The target is the RNA-binding protein KhpA.

Target sequence: MKELVEYIAKSIVDHPEEVSVSEVEGKKAMVLELKVHPDDMGKVIGKQGRIAKSIRTVVSAAAIRENKRVMVEIVQ

Starting binder: SSEDEREIKRLMKEIERLLKIIAKLDPKAARLFKAVFRALKKLYKVIIRNSGKKDSKKVKRQLKALKEVFRDLKSILRAILKRIKKNQ

The predicted pose of the binder on its target:
């Protein structure tokens, strides 16, 4: 899951070296915290949140394959 | 059977085309997303296999949800390909 989120983010942003993904245990699921350069926040979110939604959807589908519940949070 | 099935099949063909192009440019990315795509195709087959049941409303909801997942995967692959081409 971390590798998938990391790859997607690095492919979209202008500063791929500033992309990091951290695993944080949440109450109901593992949370992947995606951090990007501040100038890249708009690219990862996309118009009307479309890119962020797509990332969350694809990661959730991949997590089903591994019988896991995973959430993605974009942090500053 | 439905418009959702036709759209899912169309999306699968578009995703296959995108993965072929990406495989030539970034084989590691292609392998990663091919695994995701295979899992989604397997889920589709399960839903279709179960569509012989009388609850067509449930099957419609499942197909509609899966259609959106395939749309999102296509959107991500298009964004990835656009970035790879921009860097060339």
């Amino acid at each position: 899951m971390k590798e998938l989120v990391e790859y997607i983010a690095k492919s979209i942003v202008d500063h791929p070296e500033e992309v990091s993904v951290s695993e944080v245990e949440g109450k109901k699921a593992m949370v992947l915290e995606l951090k990007v350069h501040p100038d890249d926040m708009g690219k990862v979110i996309g118009k009307q949140g479309r890119i962020a939604k797509s990332i969350r959807t694809v990661v959730s589908a991949a997590a089903i394959r591994e019988n896991k519940r995973v959430m993605v949070e974009i942090v500053q | 059977s439905s418009e959702d099935e036709r759209e899912i099949k169309r999306l699968m063909k578009e995703i296959e085309r995108l993965l072929k192009i990406i495989a030539k440019l970034d084989p590691k990315a292609a392998r990663l997303f091919k695994a995701v795509f295979r899992a989604l195709k397997k889920l589709y087959k399960v839903i279709i296999r179960n569509s012989g049941k009388k609850d067509s409303k449930k099957v419609k909801r499942q197909l509609k949800a899966l259609k959106e997942v395939f749309r999102d995967l296509k959107s991500i692959l298009r964004a990835i390909l656009k970035r790879i081409k921009k860097n060339q």

Every structure and binding effect described here is predicted by computation, and none has been measured in a laboratory.

## Positions 33 and 83

True or false: F33K+R83V makes the binder a weaker binder of KhpA. True, it is predicted to become weaker. These edits put a charge in place of an aromatic ring in the binder's second helix and remove a charge from its third. Neither the starting design nor the mutant settles into a reliable pose, so contacts cannot explain the loss. The starting design remains the parent sequence, on which the next mutant is built.

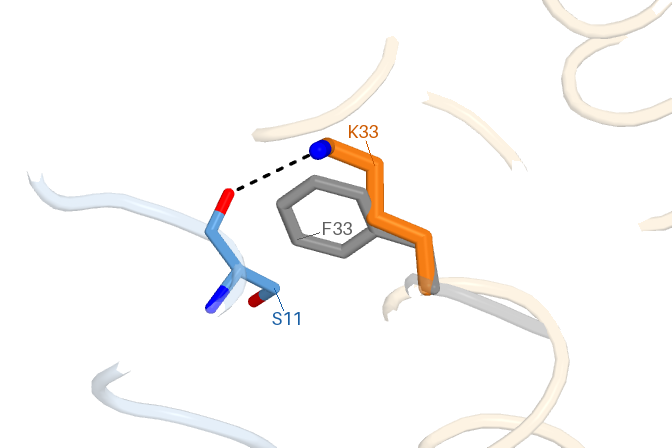
F33K near the target's Ser11, with the old binder laid onto the new pose, the old side chain gray, the new one orange and target residues blue. In every panel, a dashed line is a polar contact in that particular model; some don't hold up in repeat predictions, and the text doesn't count them.

## Tyrosine at 72

Can you tell whether D72Y improves or worsens binding? The prediction is that it worsens it. A bulky ring replaces a small acid in the third helix, but placement on the target is still uncertain and offers no explanation. Asp72 stays.

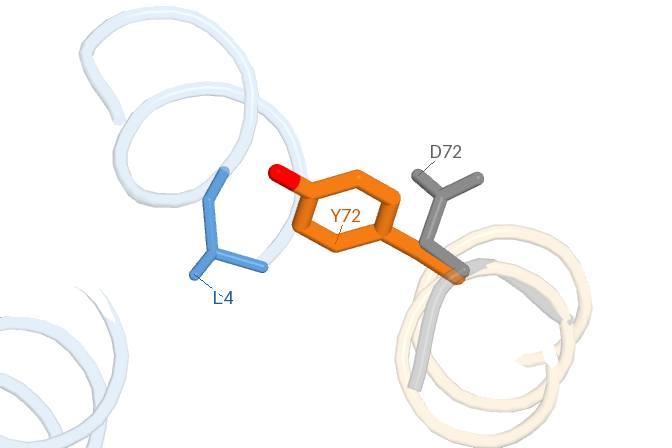
D72Y near the target's Leu4, with the old binder laid onto the new pose.

## Valine at 76

Would I76V hurt how this binder sticks to the target? No, it likely has no real effect. The mutant does take up a defined pose, with Val76, on the third helix, resting against the target's Ile8 and Ser54. A clearer pose brings no predicted gain here, and the edit is dropped.

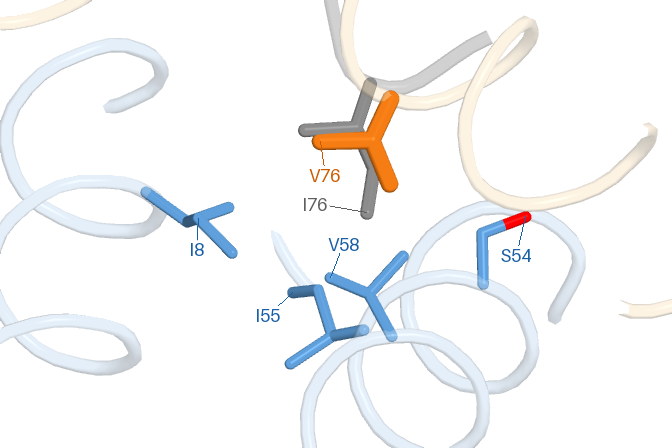
I76V with the target's Ile8, Ser54, Ile55 and Val58.

## Aspartate at 76

Imagine a mutant that differs from the parent sequence only by I76D. How would its affinity compare? It is predicted to be lower, and there is no dependable pose. If this position faces the target's Ile8, as it does with valine, a carboxylate would probably give up its water and find no partner in return. Ile76 stays.

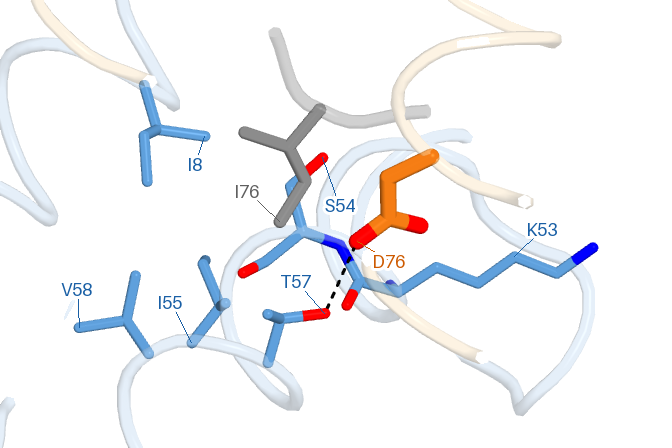
I76D with target residues including Ile8, Ile55 and Val58.

## Aspartate at 75

Would you expect S75D to loosen the binder's hold? No, the modelled hold is about unchanged. Where the parent sequence has no clear pose, the mutant docks with Asp75 forming a salt bridge to the target's Arg50. Water competes for such surface charges, which may be why the pairing earns so little. The edit is not kept.

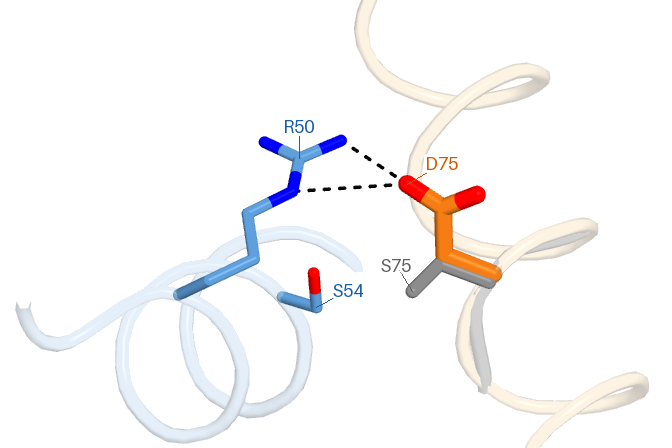
S75D with the target's Arg50 and Ser54.

## Phenylalanine at 75

True or false: S75F weakens binding to KhpA. False, the binder is predicted to become far stronger. It now has a well-defined pose, in which Phe75 lies against the target's Arg50 and Ile51. An aromatic ring can cover both an isoleucine and the hydrocarbon stem of an arginine, so burying nonpolar surface seems to be worth more here than pairing charges. This mutant becomes the parent sequence.

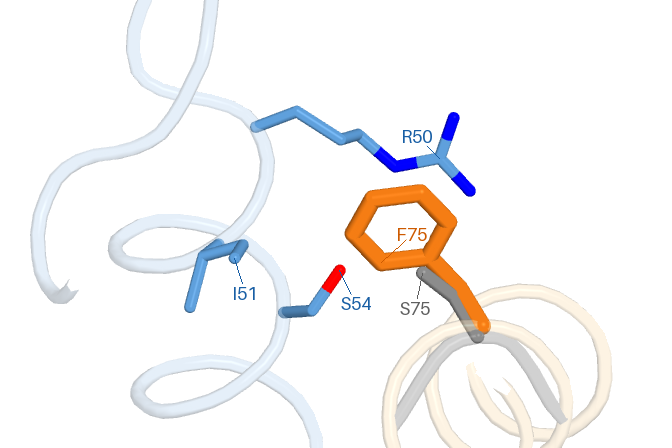
S75F with the target's Arg50, Ile51 and Ser54.

## Positions 36 and 72

Does V36D+D72T improve or worsen binding? It is predicted to worsen it greatly. In the parent sequence, Val36 touches the target's Leu4, while Asp72 forms a salt bridge with the target's Lys53 and hydrogen bonds to Ser54 and Thr57. The mutant loses its reliable pose altogether. A charge beside a leucine and the loss of an acid beside a lysine are both plausible causes, and this mutant cannot separate them. Both edits are discarded.

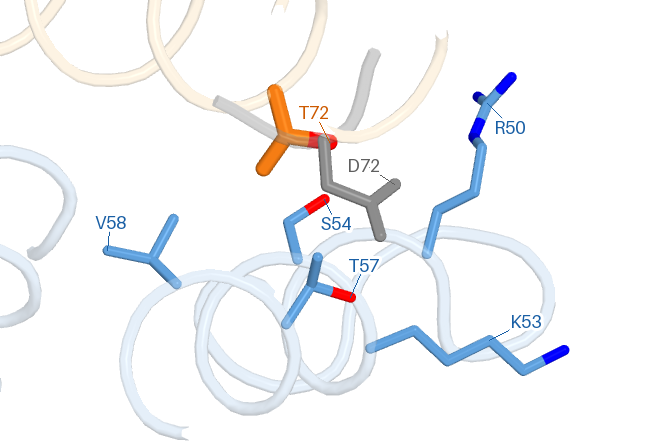
D72T with target residues including Lys53, Ser54 and Thr57.

## Glutamate at 72

Would D72E hurt the binder's grip? No, the prediction shows no real effect. The longer acid keeps its links to the target's Lys53 and Ser54 and also reaches Arg50, but gives up the hydrogen bond to Thr57. The binder's Glu68 pairs with Lys53 too. Gains and losses appear to cancel, and Asp72 stays.

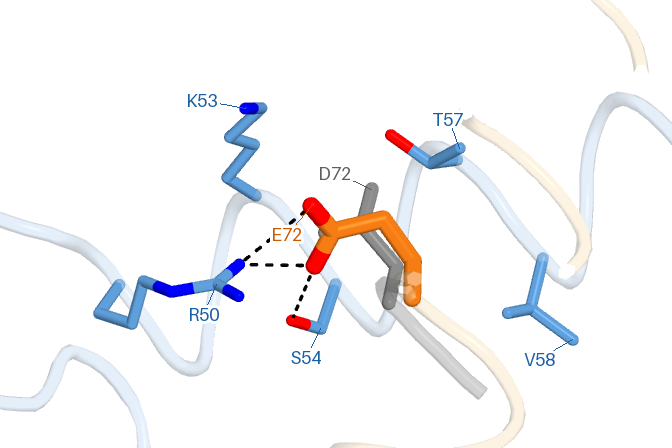
D72E with target residues including Arg50, Lys53 and Ser54.

## Proline at 28

Suppose the only change is K28P. How would the affinity compare? It is computed to be roughly unchanged. Lys28 only grazes the target's Glu3, and proline makes no lasting contact. Proline is often tolerated near the start of a helix, as here, and there seems little to lose. The edit is left behind.

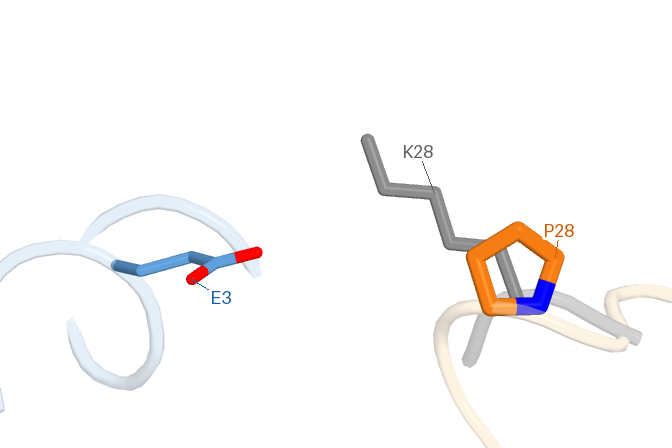
K28P with the target's Glu3.

## Isoleucine at 40

Would you expect L40I to loosen the hold? No, it is predicted to tighten it. Either side chain merely brushes the target's Ala61, so the direct contact does not explain the gain. However, the binder's Leu43, a turn along the second helix, now rests on Ala61, suggesting that the branched isoleucine adjusts how this helix sits. L40I joins the parent sequence.

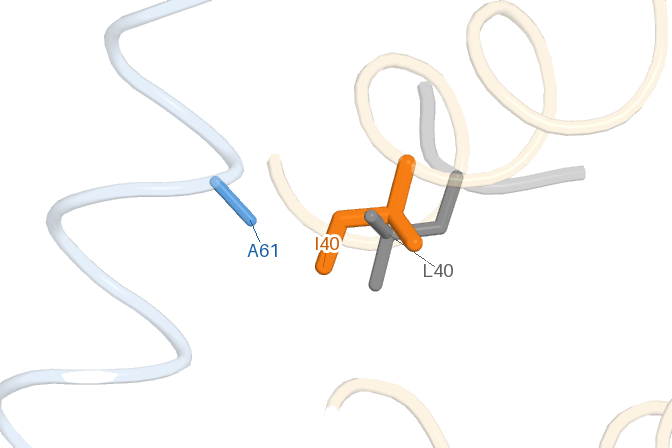
L40I with the target's Ala61.

## Glutamate at 72, alongside Ile40

True or false: D72E now makes the binder weaker. False; its predicted binding barely shifts. In this parent sequence, Asp72 already pairs with the target's Arg50 and Lys53. Glutamate does likewise and loses the hydrogen bond to Thr57, while the binder's Phe75 picks up contact with Ser54. Asp72 is retained.

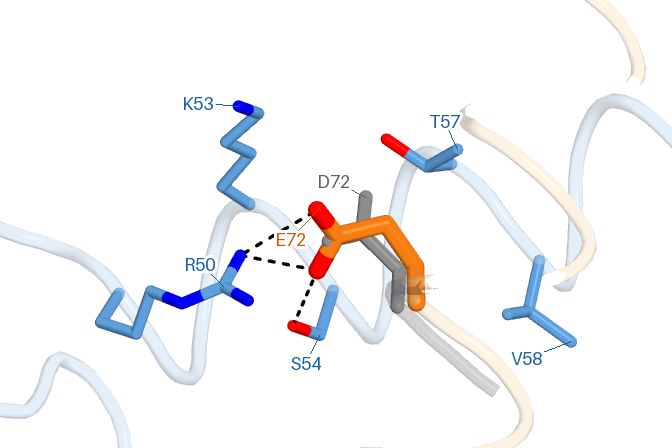
D72E with target residues including Arg50, Lys53 and Thr57.

## Positions 35, 43 and 76

Can you say whether A35R+L43E+I76L improves or worsens binding? It is predicted to improve it. Position 35 has no persistent target contact before or after, and Glu43 gives up the contacts that Leu43 makes with the target's Ala61 and Ile64. Leu76 fills the same site as isoleucine, against the target's Ile8, Ser54, Ile55 and Val58. Leucine may fit it better and generally favors a helix more, but the contacts do not account for the gain, and no single edit can claim it. All three are carried forward.

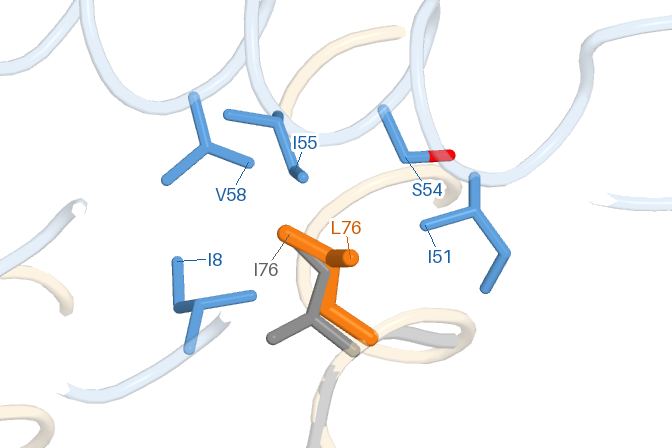
I76L with target residues including Ile8, Ile55 and Val58.

## Glutamate at 72, alongside Leu76

Would D72E hurt binding in this setting? No, again it likely makes no real difference. Glu72 adds the target's Arg50 to its pairing with Lys53, but lacks aspartate's hydrogen bonds to Ser54 and Thr57. Elsewhere, the binder's Glu68 gains a salt bridge to Lys53 and its Ile80 slips off the target's Tyr7. The parent sequence stands.

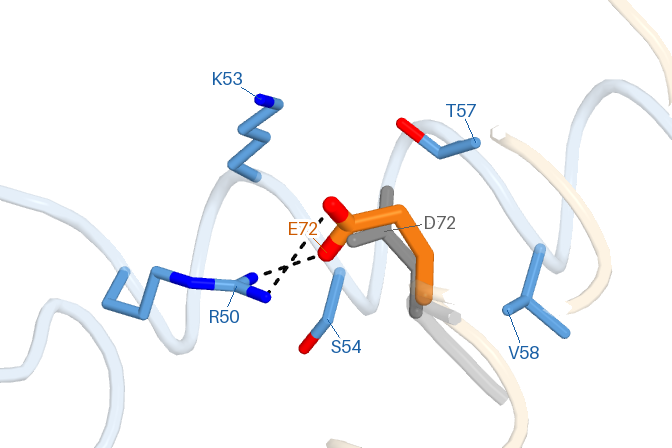
D72E with target residues including Arg50, Lys53 and Ser54.

## Asparagine at 39

Picture the parent sequence with A39N alone. How would its affinity compare? The prediction is comparable affinity. Alanine and asparagine both lie against the target's Arg65, and the added amide finds no hydrogen bond across the interface, so it seems to offer nothing extra. Ala39 stays.

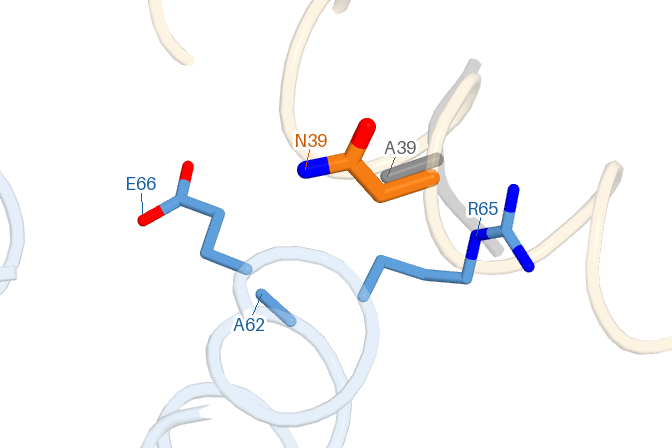
A39N with the target's Ala62, Arg65 and Glu66.

## Asparagine at 26

Would you expect D26N to loosen the hold? No, the computed hold is much the same. From a binder loop, either residue makes a hydrogen bond to the target's Tyr7, which suggests that this bond needs no charge. The binder's Ile80 loses touch with Tyr7 at no evident cost. The edit is not adopted.

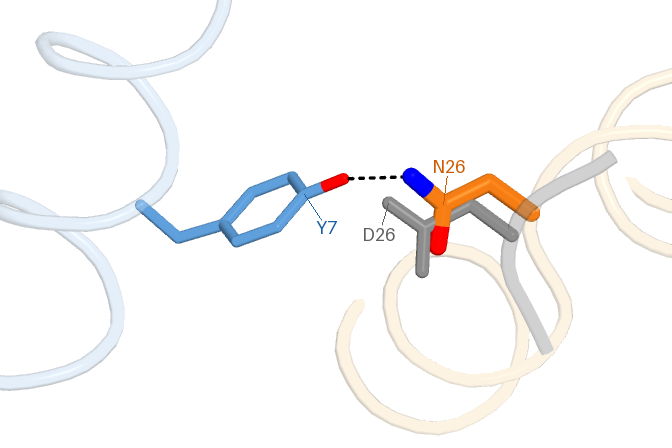
D26N with the target's Tyr7.

## Positions 32, 68 and 71

True or false: L32E+E68F+R71Q makes a weaker binder. True, according to the prediction. Leu32 covers the target's Leu4 and Tyr7, whereas Glu32 loses that packing and sits close to the like charge of the target's Glu3. Glu68 only skims the target's Lys53 and Thr57, and Phe68 finds no stable partner. Position 71 stays at the fringe of the target's Arg50. L32E looks the likeliest cause, although it is not tested alone. None of the edits is kept.

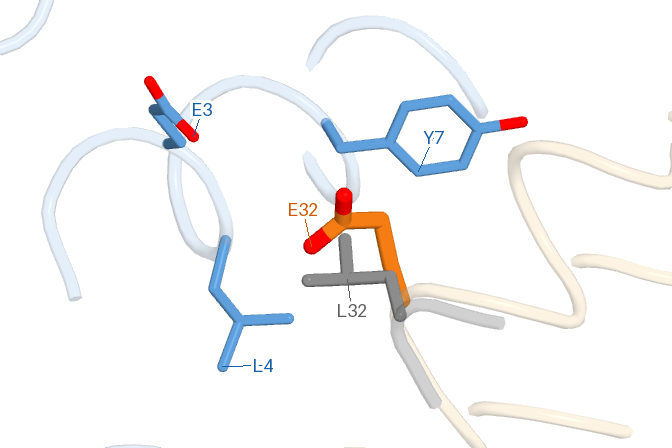
L32E with the target's Glu3, Leu4 and Tyr7.

## Positions 69 and 79

Does V69A+A79V improve or worsen binding? It is predicted to improve it. Val69 presses on the target's Thr57 and Ala61, while the smaller Ala69 only lightly touches these and Val58. Position 79 trades a faint contact with the target's Ile51 for one with Ile12.

Much of the change lies elsewhere. The binder's Arg35 gains a salt bridge to the target's Glu3, Ile40 settles onto Ala61, and Ala39 moves from Arg65 to Ala62. The binder's Arg83 loses contact with the target's Ser11 and a hydrogen bond to the Val13 backbone. Shifting bulk along the third helix may let the binder seat itself better, though the share of each edit is unknown. Both enter the parent sequence.

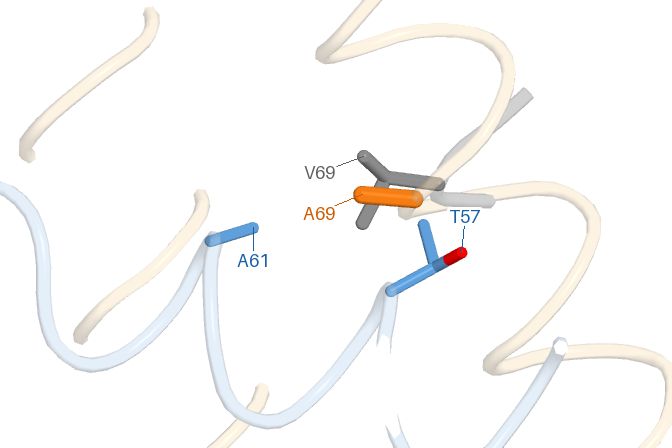
V69A with the target's Thr57 and Ala61.

## Glutamate at 72, alongside Ala69

Would D72E hurt the reseated binder? No, it is expected to have little effect. Glutamate keeps the target's Lys53 and adds Arg50, at the price of the hydrogen bonds to Ser54 and Thr57. The exchange again looks even, so Asp72 remains.

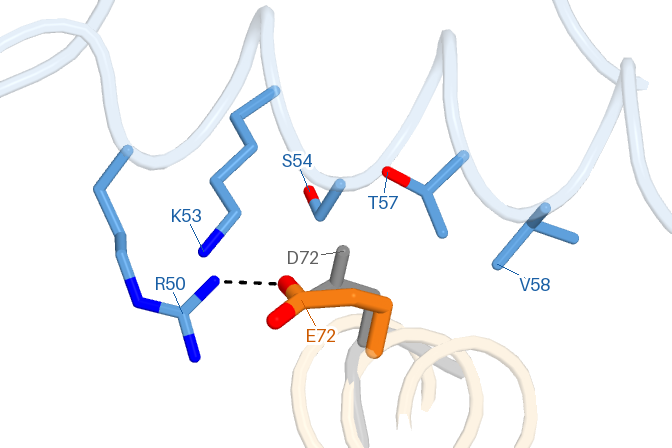
D72E with target residues including Arg50, Lys53 and Thr57.

## Positions 36, 60 and 72

Imagine a mutant carrying V36A+K60R+D72E. How would its affinity compare with that of the parent sequence? It is predicted to be about the same. Ala36 touches the target's Met1 instead of Leu4, and position 60 stays clear of the target. Glu72 pairs with the target's Arg50 instead of Lys53 and keeps the hydrogen bond to Ser54, though not to Thr57. The binder's Asp26 gains packing on the target's Tyr7, and its Arg35 loses the bridge to Glu3. These edits preserve each position's chemical character, which may explain the tolerance. They are not carried forward.

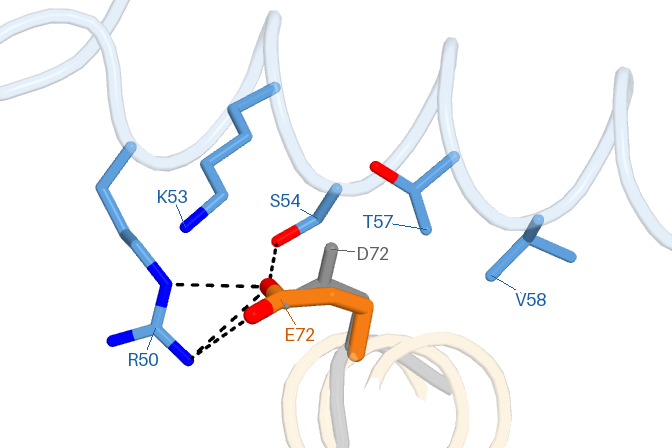
D72E with target residues including Arg50, Lys53 and Ser54.

## What KhpA wants from a binder

The best design carries A35R+L40I+L43E+V69A+S75F+I76L+A79V. It has a confidently modelled interface and is predicted to bind far better than the starting design.

Its sequence is: SSEDEREIKRLMKEIERLLKIIAKLDPKAARLFKRVFRAIKKEYKVIIRNSGKKDSKKVKRQLKALKEAFRDLKFLLRVILKRIKKNQ

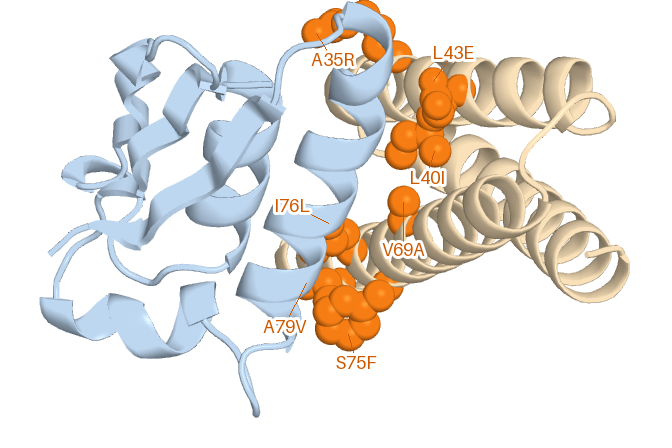
The whole final complex, with the target pale blue, the binder pale orange and side chains that differ from the start shown as orange spheres.

The predictions favor a nonpolar center presented by the binder's second and third helices. The best-supported choice is an aromatic ring at 75, over the target's Arg50, Ile51 and Ser54. Position 76 suits an aliphatic side chain against the target's Ile8, Ile55 and Val58, with the binder's Leu73 and Ile80 alongside. The binder's Ala29, Leu32, Phe33 and Val36 cover the patch around the target's Leu4 and Tyr7. Isoleucine is preferred to leucine at 40, by the target's Ala61 and Ala62, and Ala69 and Val79 are favored as a pair.

Around that center, the predictions favor an acid at 72, either aspartate or glutamate, facing the target's Arg50, Lys53, Ser54 and Thr57. Position 26 can hydrogen bond to the target's Tyr7 as an acid or an amide. In the final model, the binder's Arg35 and Glu68 pair with the target's Glu3 and Lys53, its Lys42 and Glu43 lie against Arg65, and its Arg83 reaches the Ser11 backbone, though none of these contacts is shown to be essential.

The predictions argue against an acid at 76 and, less directly because other edits accompany them, against charges at 32, 33 and 36 or giving up the acid at 72. They favor covering KhpA's nonpolar surface over collecting extra salt bridges, which repeatedly leave computed binding about where it is.